Q: The target is lipopolysaccharide heptosyltransferase 1 from Pasteurellaceae, possibly one domain of it. What chemical problem does this site pose for an antibody?

A: It is a mixed surface. Leucine, alanine and phenylalanine offer greasy patches, but lysine, arginine and glutamate sit among them, and loops and strands expose backbone groups that want hydrogen bonds. A binder has to cover the first without stranding the others. Every structure and outcome discussed here is computed; none is measured in the laboratory.

Q: Here are the sequences, numbered straight along each chain.
Target: MIFFHSTTRDEKHWLEQEWKNLIEKMTALSVQIRLPWGNEKEKARAERLAQGKANVVVLPHLSLTDLAQQIAASQAVVSVDTGLAHLTAALDKPNITLYGATDPKLIGCYGKNQQYLFASNMAEISAEQVFSMLESRLNCCQ
Starting antibody, heavy and light variable domains: VH: EVQLVESGGGLVQPGGSLRLSCAASGFTFSDYNMVWVRQAPGKGLEWVAFINYKFGLKYYADTMKGRFTISRDNSKNTLYLQMNSLRAEDTAVYYCTRVDEDGIIMEVWGQGTLVTVSS VL: DIQMTQSPSSLSASVGDRVTITCSASSSVYDVYWYQQKPGKSPKPWIYRTSNLESGVPSRFSGSGSGTDFTLTISSLQPEDFATYYCQHYNGPRWTFGQGTKVEIK

Computed backbone of the complex, before any changes:
């Protein structure tokens, strides 16, 4: 799986503890997680998320072409509100996009494999909610 | 030594039921995800079912869904496969497997137990 | 659902021959895993994450590939290498196996 954990605005980020909680659930399901990054701040976040987790890989710096190959080979994506969620939708890969304080109907990705969680702020979205949506997808994967 | 030993295979009529057991020893059973894999005579490997060690989550191949139930009893170090509504195409050797700590490699395999579904 | 197709289904080769087995995925995957199974025995893990040999696997074995196309190669076939080899993909929590390639002595 790929987690797009970073975006340009701080209020659009999901809590690092919620990312860590989700990683614990994915680890228990034997899921490998790949973390891309575009700058040093994002790389540092990816490294904190991967710390002590053998199933979590901080990717090397990737071109857009290489990133598209990573998305194409993934089973699913979880992303914050970022331009990379639109690339995932264009590749028709299963994706859950997390929205805080922004109505996904106005900005969100569209497609048959695209899902979203919306709350009035990002702190209200829990790893449990994301996992429940992922689990329903894992059971219907075709 | 790490060991998995399957039992409960045998001859059963179509529409019948069987419960397979897998006795685990030599490791902390409750820390590992477990899988059933089957192999029809002269054919390839086919994944059957998966049970998660931490959350008790269960997943099945599409052809077994609704007919088979994977379960585990950590106090007995035993994995189970309840097979209902058996069909001739379920005839196979059934293997119990332990998945590695990183969660992808079926690193330990039992010797298998033969299930024959025939009228 | 990702299908894994192995080629050939079987082959005959002499001791010392170079043997190549292919595994094709129906869509792009990160990695494949290889298992060896001898007649009447359980499968054994053989190669993990495409190219890494399991402990005790002889260095004459190698794995390579990316995207949809993967290979297992035996540089100089030995008598103990006659077995069926399976490639496998994990699309968590689902395992998918190739149909197997039987390697026989000529």
């Amino acid at each position: 799986m790929i987690f797009f954990h970073s975006t340009t605005r701080d209020e659009k980020h999901w809590l690092e503890q919620e990312w860590k909680n989700l990683i614990e659930k994915m680890t228990a399901l034997s899921v490998q997680i790949r973390l891309p990054w575009g700058n040093e701040k994002e790389k540092a976040r990816a490294e904190r998320l991967a710390q002590g987790k053998a199933n979590v890989v901080v990717l090397p710096h990737l071109s857009l072409t290489d990133l598209a190959q990573q998305i194409a080979a993934s089973q699913a994506v979880v992303s914050v509100d970022t331009g990379l969620a639109h690339l995932t939708a264009a590749l028709d890969k299963p994706n859950i996009t997390l929205y805080g304080a922004t109505d996904p109907k106005l900005i969100g990705c569209y497609g048959k494999n695209q899902q979203y969680l919306f709350a009035s702020n990002m702190a209200e979205i829990s790893a449990e909610q994301v996992f429940s949506m992922l689990e329903s997808r894992l059971n219907c994967c075709q | 030594e790490v060991q998995l030993v399957e039992s409960g295979g045998g001859l059963v009529q179509p529409g019948g039921s069987l419960r397979l057991s897998c006795a685990a020893s030599g490791f902390t059973f409750s820390d590992y995800n477990m899988v059933w894999v089957r192999q029809a005579p002269g054919k390839g490997l086919e994944w059957v079912a998966f049970i998660n060690y931490k959350f008790g989550l269960k997943y099945y191949a599409d052809t077994m869904k609704g007919r088979f139930t994977i379960s585990r009893d950590n106090s007995k170090n035993t994995l189970y496969l309840q097979m209902n509504s058996l069909r001739a195409e379920d005839t196979a050797v059934y293997y119990c497997t332990r998945v590695d700590e990183d969660g992808i490699i079926m690193e330990v395999w039992g010797q298998g137990t033969l299930v024959t579904v025939s009228s | 659902d990702i299908q894994m197709t192995q080629s050939p289904s079987s082959l005959s080769a002499s001791v010392g021959d170079r043997v190549t087995i292919t595994c094709s995925a129906s869509s792009s995957v990160y990695d494949v895993y290889w298992y060896q199974q001898k007649p009447g025995k359980s499968p054994k893990p053989w190669i993990y994450r495409t190219s890494n040999l399991e402990s005790g696997v002889p260095s004459r074995f190698s794995g390579s590939g990316s995207g949809t196309d993967f290979t297992l190669t035996i540089s100089s076939l030995q008598p103990e290498d006659f077995a069926t080899y399976y490639c496998q993909h994990y699309n968590g929590p689902r395992w998918t196996f190739g149909q197997g390639t039987k390697v026989e002595i000529k």
The first step is heavy Y59F, in CDR-H2. What does the tyrosine do beforehand?

A: Heavy Tyr59 packs against target Leu29 and Asn139 and hydrogen-bonds to target Glu135. The substitution is predicted to improve binding by a large margin, so it joins the working design. Phe59 gives up the hydrogen bond, keeps both packing contacts and adds target Leu138. A likely reason is that a purely greasy ring suits the leucines better than one carrying a hydroxyl.

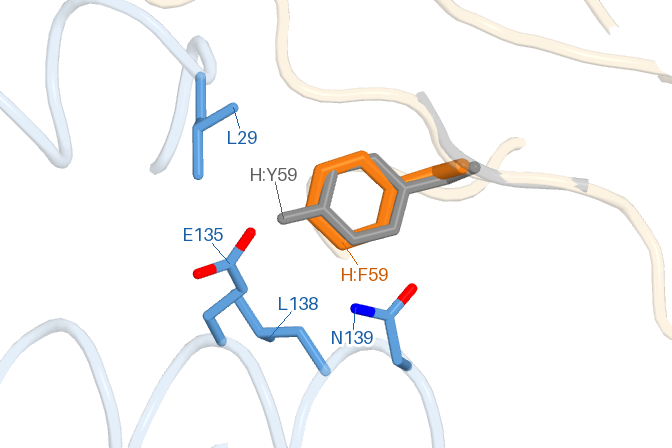
Heavy Y59F near target Leu29, Glu135, Leu138 and Asn139, with the old side chain gray, the new one orange and the target's residues blue. The close-ups each come from a single predicted structure, whose polar contacts are dashed; the description keeps to bonds found in a majority of the models.

Q: The next step makes the same kind of change in CDR-L1: light Y30F. Does the hydroxyl matter there?

A: Light Tyr30 lies over target Arg34, Gln70, Ala73 and Ser74, and its side chain hydrogen-bonds to the backbone of Gln70. Predicted affinity is essentially unchanged, and the working design stays as it is. Phe30 keeps all four packing contacts and loses only the hydrogen bond, which suggests that the ring's contact matters more here than the hydroxyl.

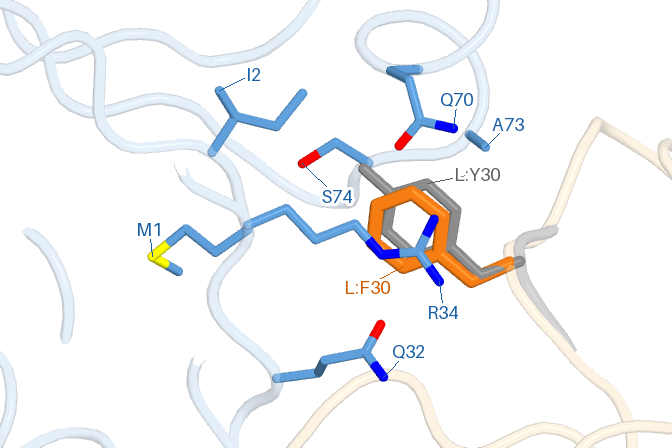
Light Y30F beside target residues including Arg34, Gln70, Ala73 and Ser74.

Q: What about a much larger side chain in CDR-L3, light N91W?

A: Light Asn91 is a small polar residue packed against target Gln75. Tryptophan is predicted to be severely damaging, and the substitution is dropped. The model finds no reliable placement for the variant, so there are no new contacts to interpret. Bulk may be the difficulty, but that is only an inference.

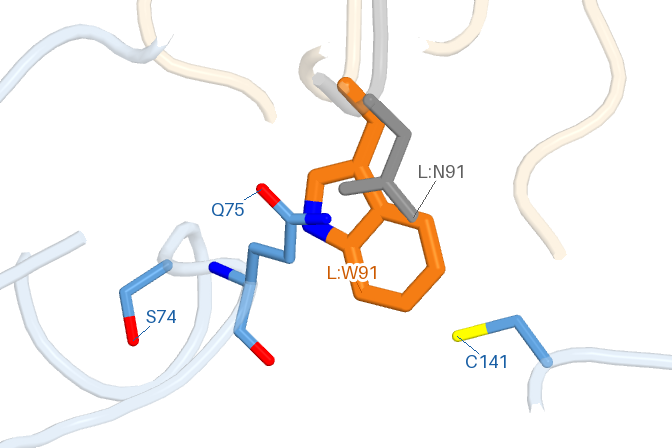
Light N91W near target Ser74, Gln75 and Cys141.

Q: Now the same light N91W comes with heavy D102F, in CDR-H3. What changes?

A: Heavy Asp102 makes only marginal contact with target Ala54, while light Asn91 again packs on Gln75. This time the pair is predicted to be tolerated, with affinity about level, so the working design is kept. Phe102 packs on Ala54, and Trp91 reaches both Ser74 and Gln75. Since Trp91 alone fares far worse, Phe102 probably compensates for it, perhaps through its added greasy contact.

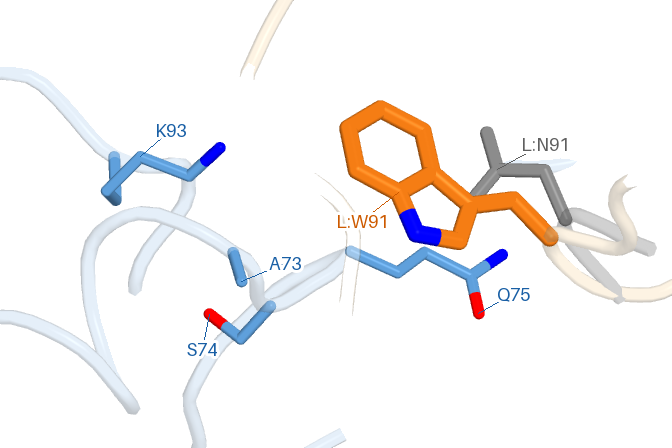
Light N91W, from the pair with heavy D102F, near target Ala73, Ser74, Gln75 and Lys93.

Q: The next step pairs heavy N33T in CDR-H1 with heavy V99T in CDR-H3. What is at stake?

A: Heavy Asn33 hydrogen-bonds through its side chain to the backbone of target Ala28 and also to Ser30. Heavy Val99 only grazes Ser30. Together the threonines are predicted to impair binding badly, and neither is kept. No trustworthy pose emerges. Threonine is shorter than asparagine and lacks its amide, so losing the Asn33 hydrogen bonds is a plausible cause, though the pair does not separate the two positions.

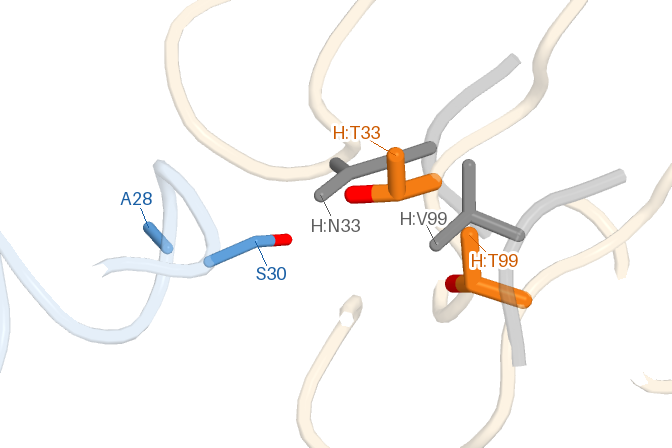
Heavy N33T and V99T near target Ala28 and Ser30.

Q: And light P93S, in CDR-L3?

A: Light Pro93 packs against target Leu138. With serine, predicted affinity is far lower, and the proline stays. The variant has no dependable pose, so the contacts cannot show why. Serine is smaller and more polar, a poorer partner for a leucine, which may be part of the answer.

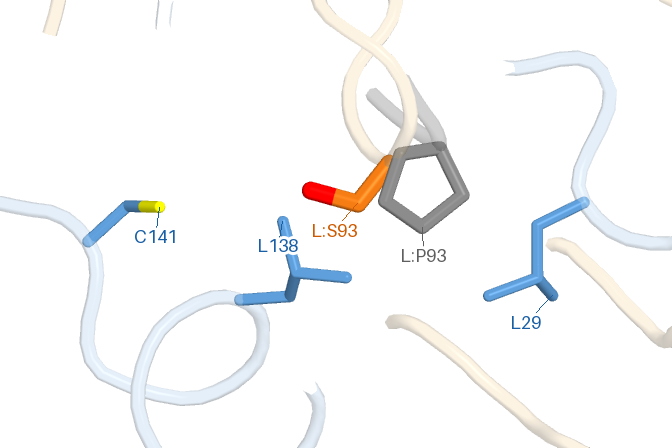
Light P93S, laid onto the earlier design's pose, near target Leu29, Leu138 and Cys141.

Q: Next come heavy K54V in CDR-H2 and light S28Y in CDR-L1. What do the old residues contribute?

A: Heavy Lys54 forms a salt bridge with target Glu24 and packs on Ala28; light Ser28 rests on Ala73. The pair is predicted to be damaging, so the working design is unchanged. Val54 touches Ala28, Leu29 and Phe131, while Tyr28 moves to Pro60. The whole pose shifts, and heavy Asn52 loses its hydrogen bond to the Ala28 backbone. Valine's greasy contacts apparently do not repay what is lost, including the charge pairing, but the blame cannot be divided between the two.

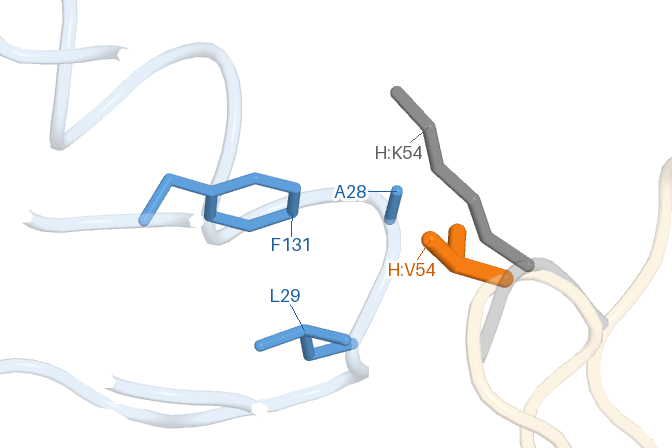
Heavy K54V near target Ala28, Leu29 and Phe131, with the old binder laid onto the new pose.

Q: Then light V29N in CDR-L1 goes in with light R94S in CDR-L3. Do those residues do much?

A: Light Val29 has only slight contact with target Ala73, but Arg94 hydrogen-bonds through its side chain to the backbone of Leu138. Predicted affinity falls steeply, and both substitutions are discarded. Neither Asn29 nor Ser94 settles into a steady target contact, and the pose shifts. Serine is too short to replace arginine's reach, a likely contributor, though the pair leaves each share unknown.

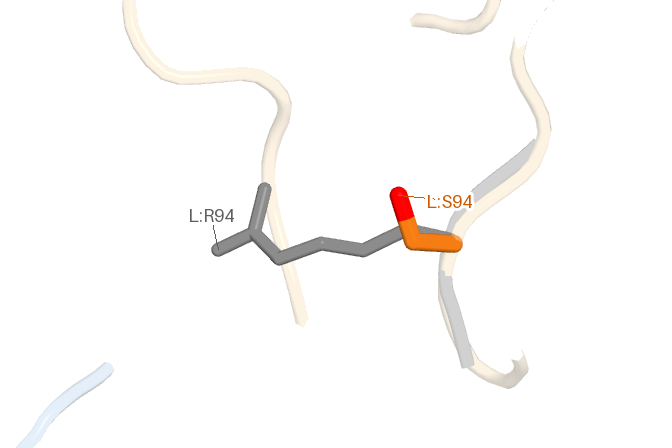
Light R94S, with the old binder laid onto the new pose and no target residue close enough to be drawn.

Q: Heavy F55W in CDR-H2 is next, together with heavy D102F, now without the light-chain tryptophan. What is there to gain or lose?

A: Heavy Phe55 packs on target Lys25 and Ala28, and Asp102 still barely meets Ala54. The pair is predicted to be advantageous, and both substitutions enter the working design. Trp55 keeps the old contacts and extends to Leu29 and Phe131; Phe102 packs on Lys53, Ala54 and Asn55. Light Arg49 also gains a hydrogen bond to the Ala54 backbone, although two backbone hydrogen bonds elsewhere are lost. Larger aromatic surfaces probably help, but the step does not say which matters more.

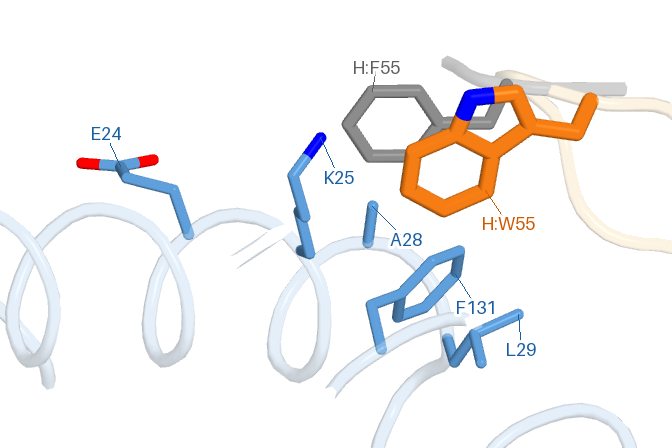
Heavy F55W near target Glu24, Lys25, Ala28, Leu29 and Phe131.

Q: Light Y30F returns, this time with light Y90N in CDR-L3. What does Tyr90 touch now?

A: In the working design, light Tyr90 hydrogen-bonds to the backbone of target Ser30 and packs on Ser30 and Gln32. Tyr30 has the contacts described before. Predicted affinity is higher, and both substitutions are carried forward. Phe30 keeps its packing and adds Ile2, while Asn90 hardly meets the target. Nearby, light Asn91 gains a hydrogen bond to Gln75 and Arg94 one to Gln142. Perhaps the smaller Asn90 makes room for these, but the benefit belongs to the pair.

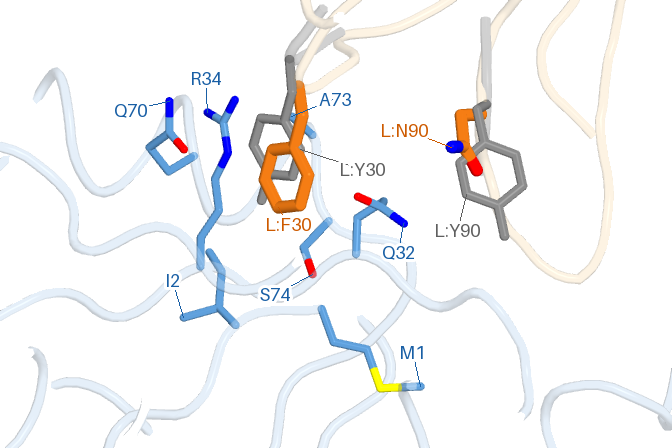
Light Y30F and Y90N near target residues including Ile2, Gln32, Arg34, Gln70 and Ala73.

Q: Can smaller greasy residues replace the two phenylalanines, as heavy F102V and light F30L?

A: Heavy Phe102 packs on target Lys53, Ala54 and Asn55, with its backbone hydrogen-bonded to Gln32. Light Phe30 covers Ile2, Arg34, Gln70, Ala73 and Ser74. The pair is predicted to impair binding, so both rings remain. Val102 keeps only Ala54, and Leu30 gives up Ile2 and Ser74. Less side-chain surface is the simplest explanation, with the two effects unseparated.

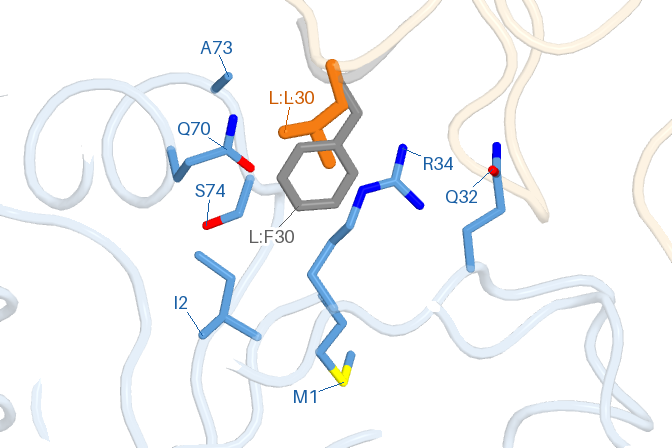
Light F30L near target residues including Ile2, Arg34, Gln70, Ala73 and Ser74.

Q: What if heavy 102 becomes a longer, flexible residue, F102M, alongside light R49L in CDR-L2?

A: Phe102 has the contacts just given; light Arg49 hydrogen-bonds to the backbone of target Ala54 and packs on Val57. Predicted affinity is lower, and the working design stands. Met102 retains only Ala54, while Leu49 merely brushes Gln32. Leucine cannot form arginine's hydrogen bond, which may account for some of the loss, as may the missing aromatic ring.

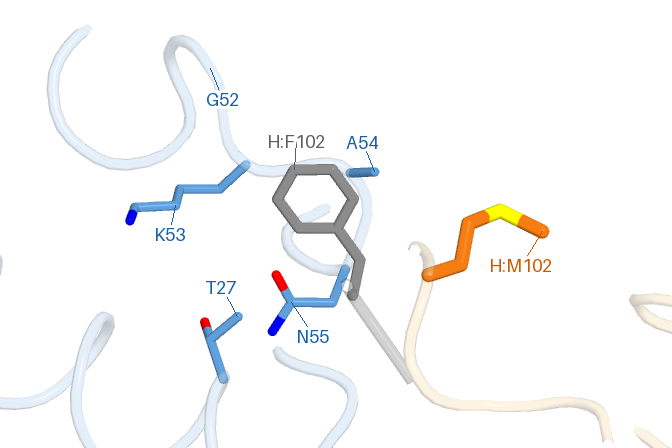
Heavy F102M near target Thr27, Gly52, Lys53, Ala54 and Asn55.

Q: Now polar residues enter CDR-H2: heavy W55N and heavy F59Q. Can hydrogen bonds replace the packing?

A: Heavy Trp55 spans target Lys25, Ala28, Leu29 and Phe131, and Phe59 packs on Leu138, Asn139 and Gln142. The exchange is predicted to be damaging, and the aromatics are kept. Asn55 hydrogen-bonds to Glu135; Gln59 hydrogen-bonds to Gln142 and the Leu138 backbone. These new bonds evidently do not make up for the lost greasy contact, though the pair is judged only as a whole.

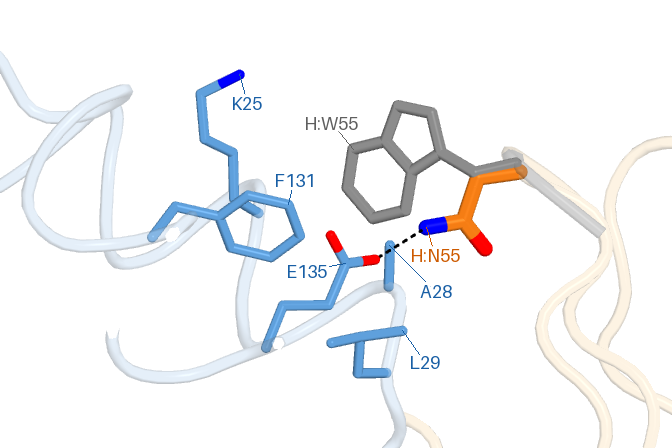
Heavy W55N near target Lys25, Ala28, Leu29, Phe131 and Glu135.

Q: Light Y33W, in CDR-L1, swaps one aromatic for another. Does it matter?

A: Light Tyr33 has only a glancing contact with target Gln32. The substitution is predicted to be neutral, and the tyrosine stays. Trp33 holds no steady contact, while light Arg49 gains a hydrogen bond to Gln32. A residue so peripheral probably has little to lose.

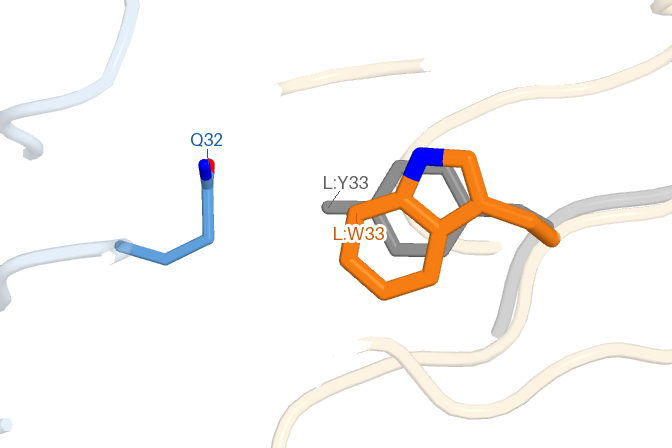
Light Y33W near target Gln32.

Q: And heavy L57M in CDR-H2 with light S28G in CDR-L1?

A: Heavy Leu57 packs on target Leu29 and Glu135, and light Ser28 on Ala73. Predicted affinity barely moves, so neither substitution is adopted. Met57 preserves both contacts, being similarly greasy, and Gly28 just skims Ala72 and Ala73. Light Arg94 loses its hydrogen bond to Gln142, without a visible net penalty.

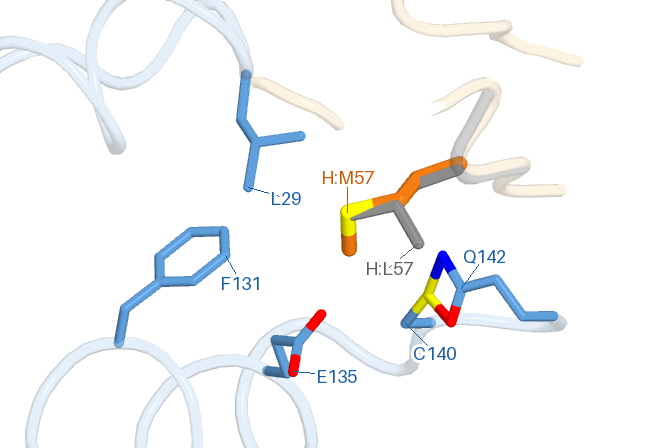
Heavy L57M near target Leu29, Phe131, Glu135, Cys140 and Gln142.

Q: Which design is best at the end?

A: The one carrying heavy Y59F, F55W and D102F with light Y30F and Y90N. Its predicted affinity is far higher than the starting antibody's, and its modelled interface is confident.
Final design: VH: EVQLVESGGGLVQPGGSLRLSCAASGFTFSDYNMVWVRQAPGKGLEWVAFINYKWGLKFYADTMKGRFTISRDNSKNTLYLQMNSLRAEDTAVYYCTRVDEFGIIMEVWGQGTLVTVSS VL: DIQMTQSPSSLSASVGDRVTITCSASSSVFDVYWYQQKPGKSPKPWIYRTSNLESGVPSRFSGSGSGTDFTLTISSLQPEDFATYYCQHNNGPRWTFGQGTKVEIK

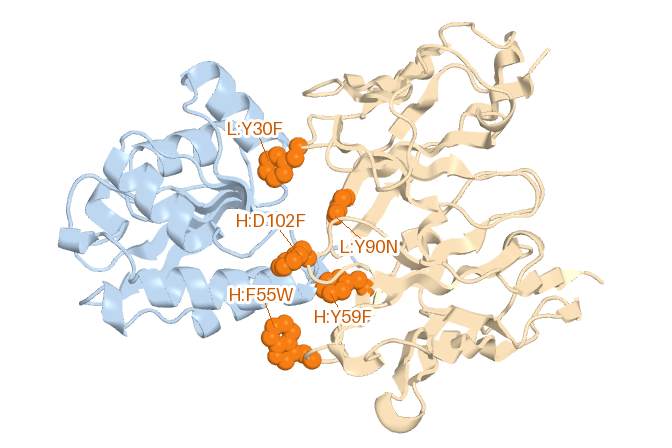
The whole final complex, with the target pale blue, the binder pale orange and the side chains that differ from the start as orange spheres.

Q: What, then, does this target want from a binder?

A: The predictions favor aromatic side chains at heavy 55, 59 and 102 and light 30. Phe59 has the clearest support, since it is tested alone; the others gain or lose in pairs. At heavy 55 and 59, polar replacements are best avoided, and at heavy 102 and light 30, so are smaller or non-aromatic ones. Heavy 57 needs a greasy residue, and methionine seems as acceptable as leucine.

Around that core, the predictions favor keeping Asn33 on the heavy chain and Arg49 and Arg94 on the light chain for their hydrogen bonds, though each is tested only with a partner. Light Pro93 should stay, as serine alone is predicted to be very damaging. Light Asn91 is the safer choice over tryptophan, whose effect depends on heavy 102. Light 33 tolerates change. Light Asp31, which forms a salt bridge with target Arg34, is never varied, so its importance remains open.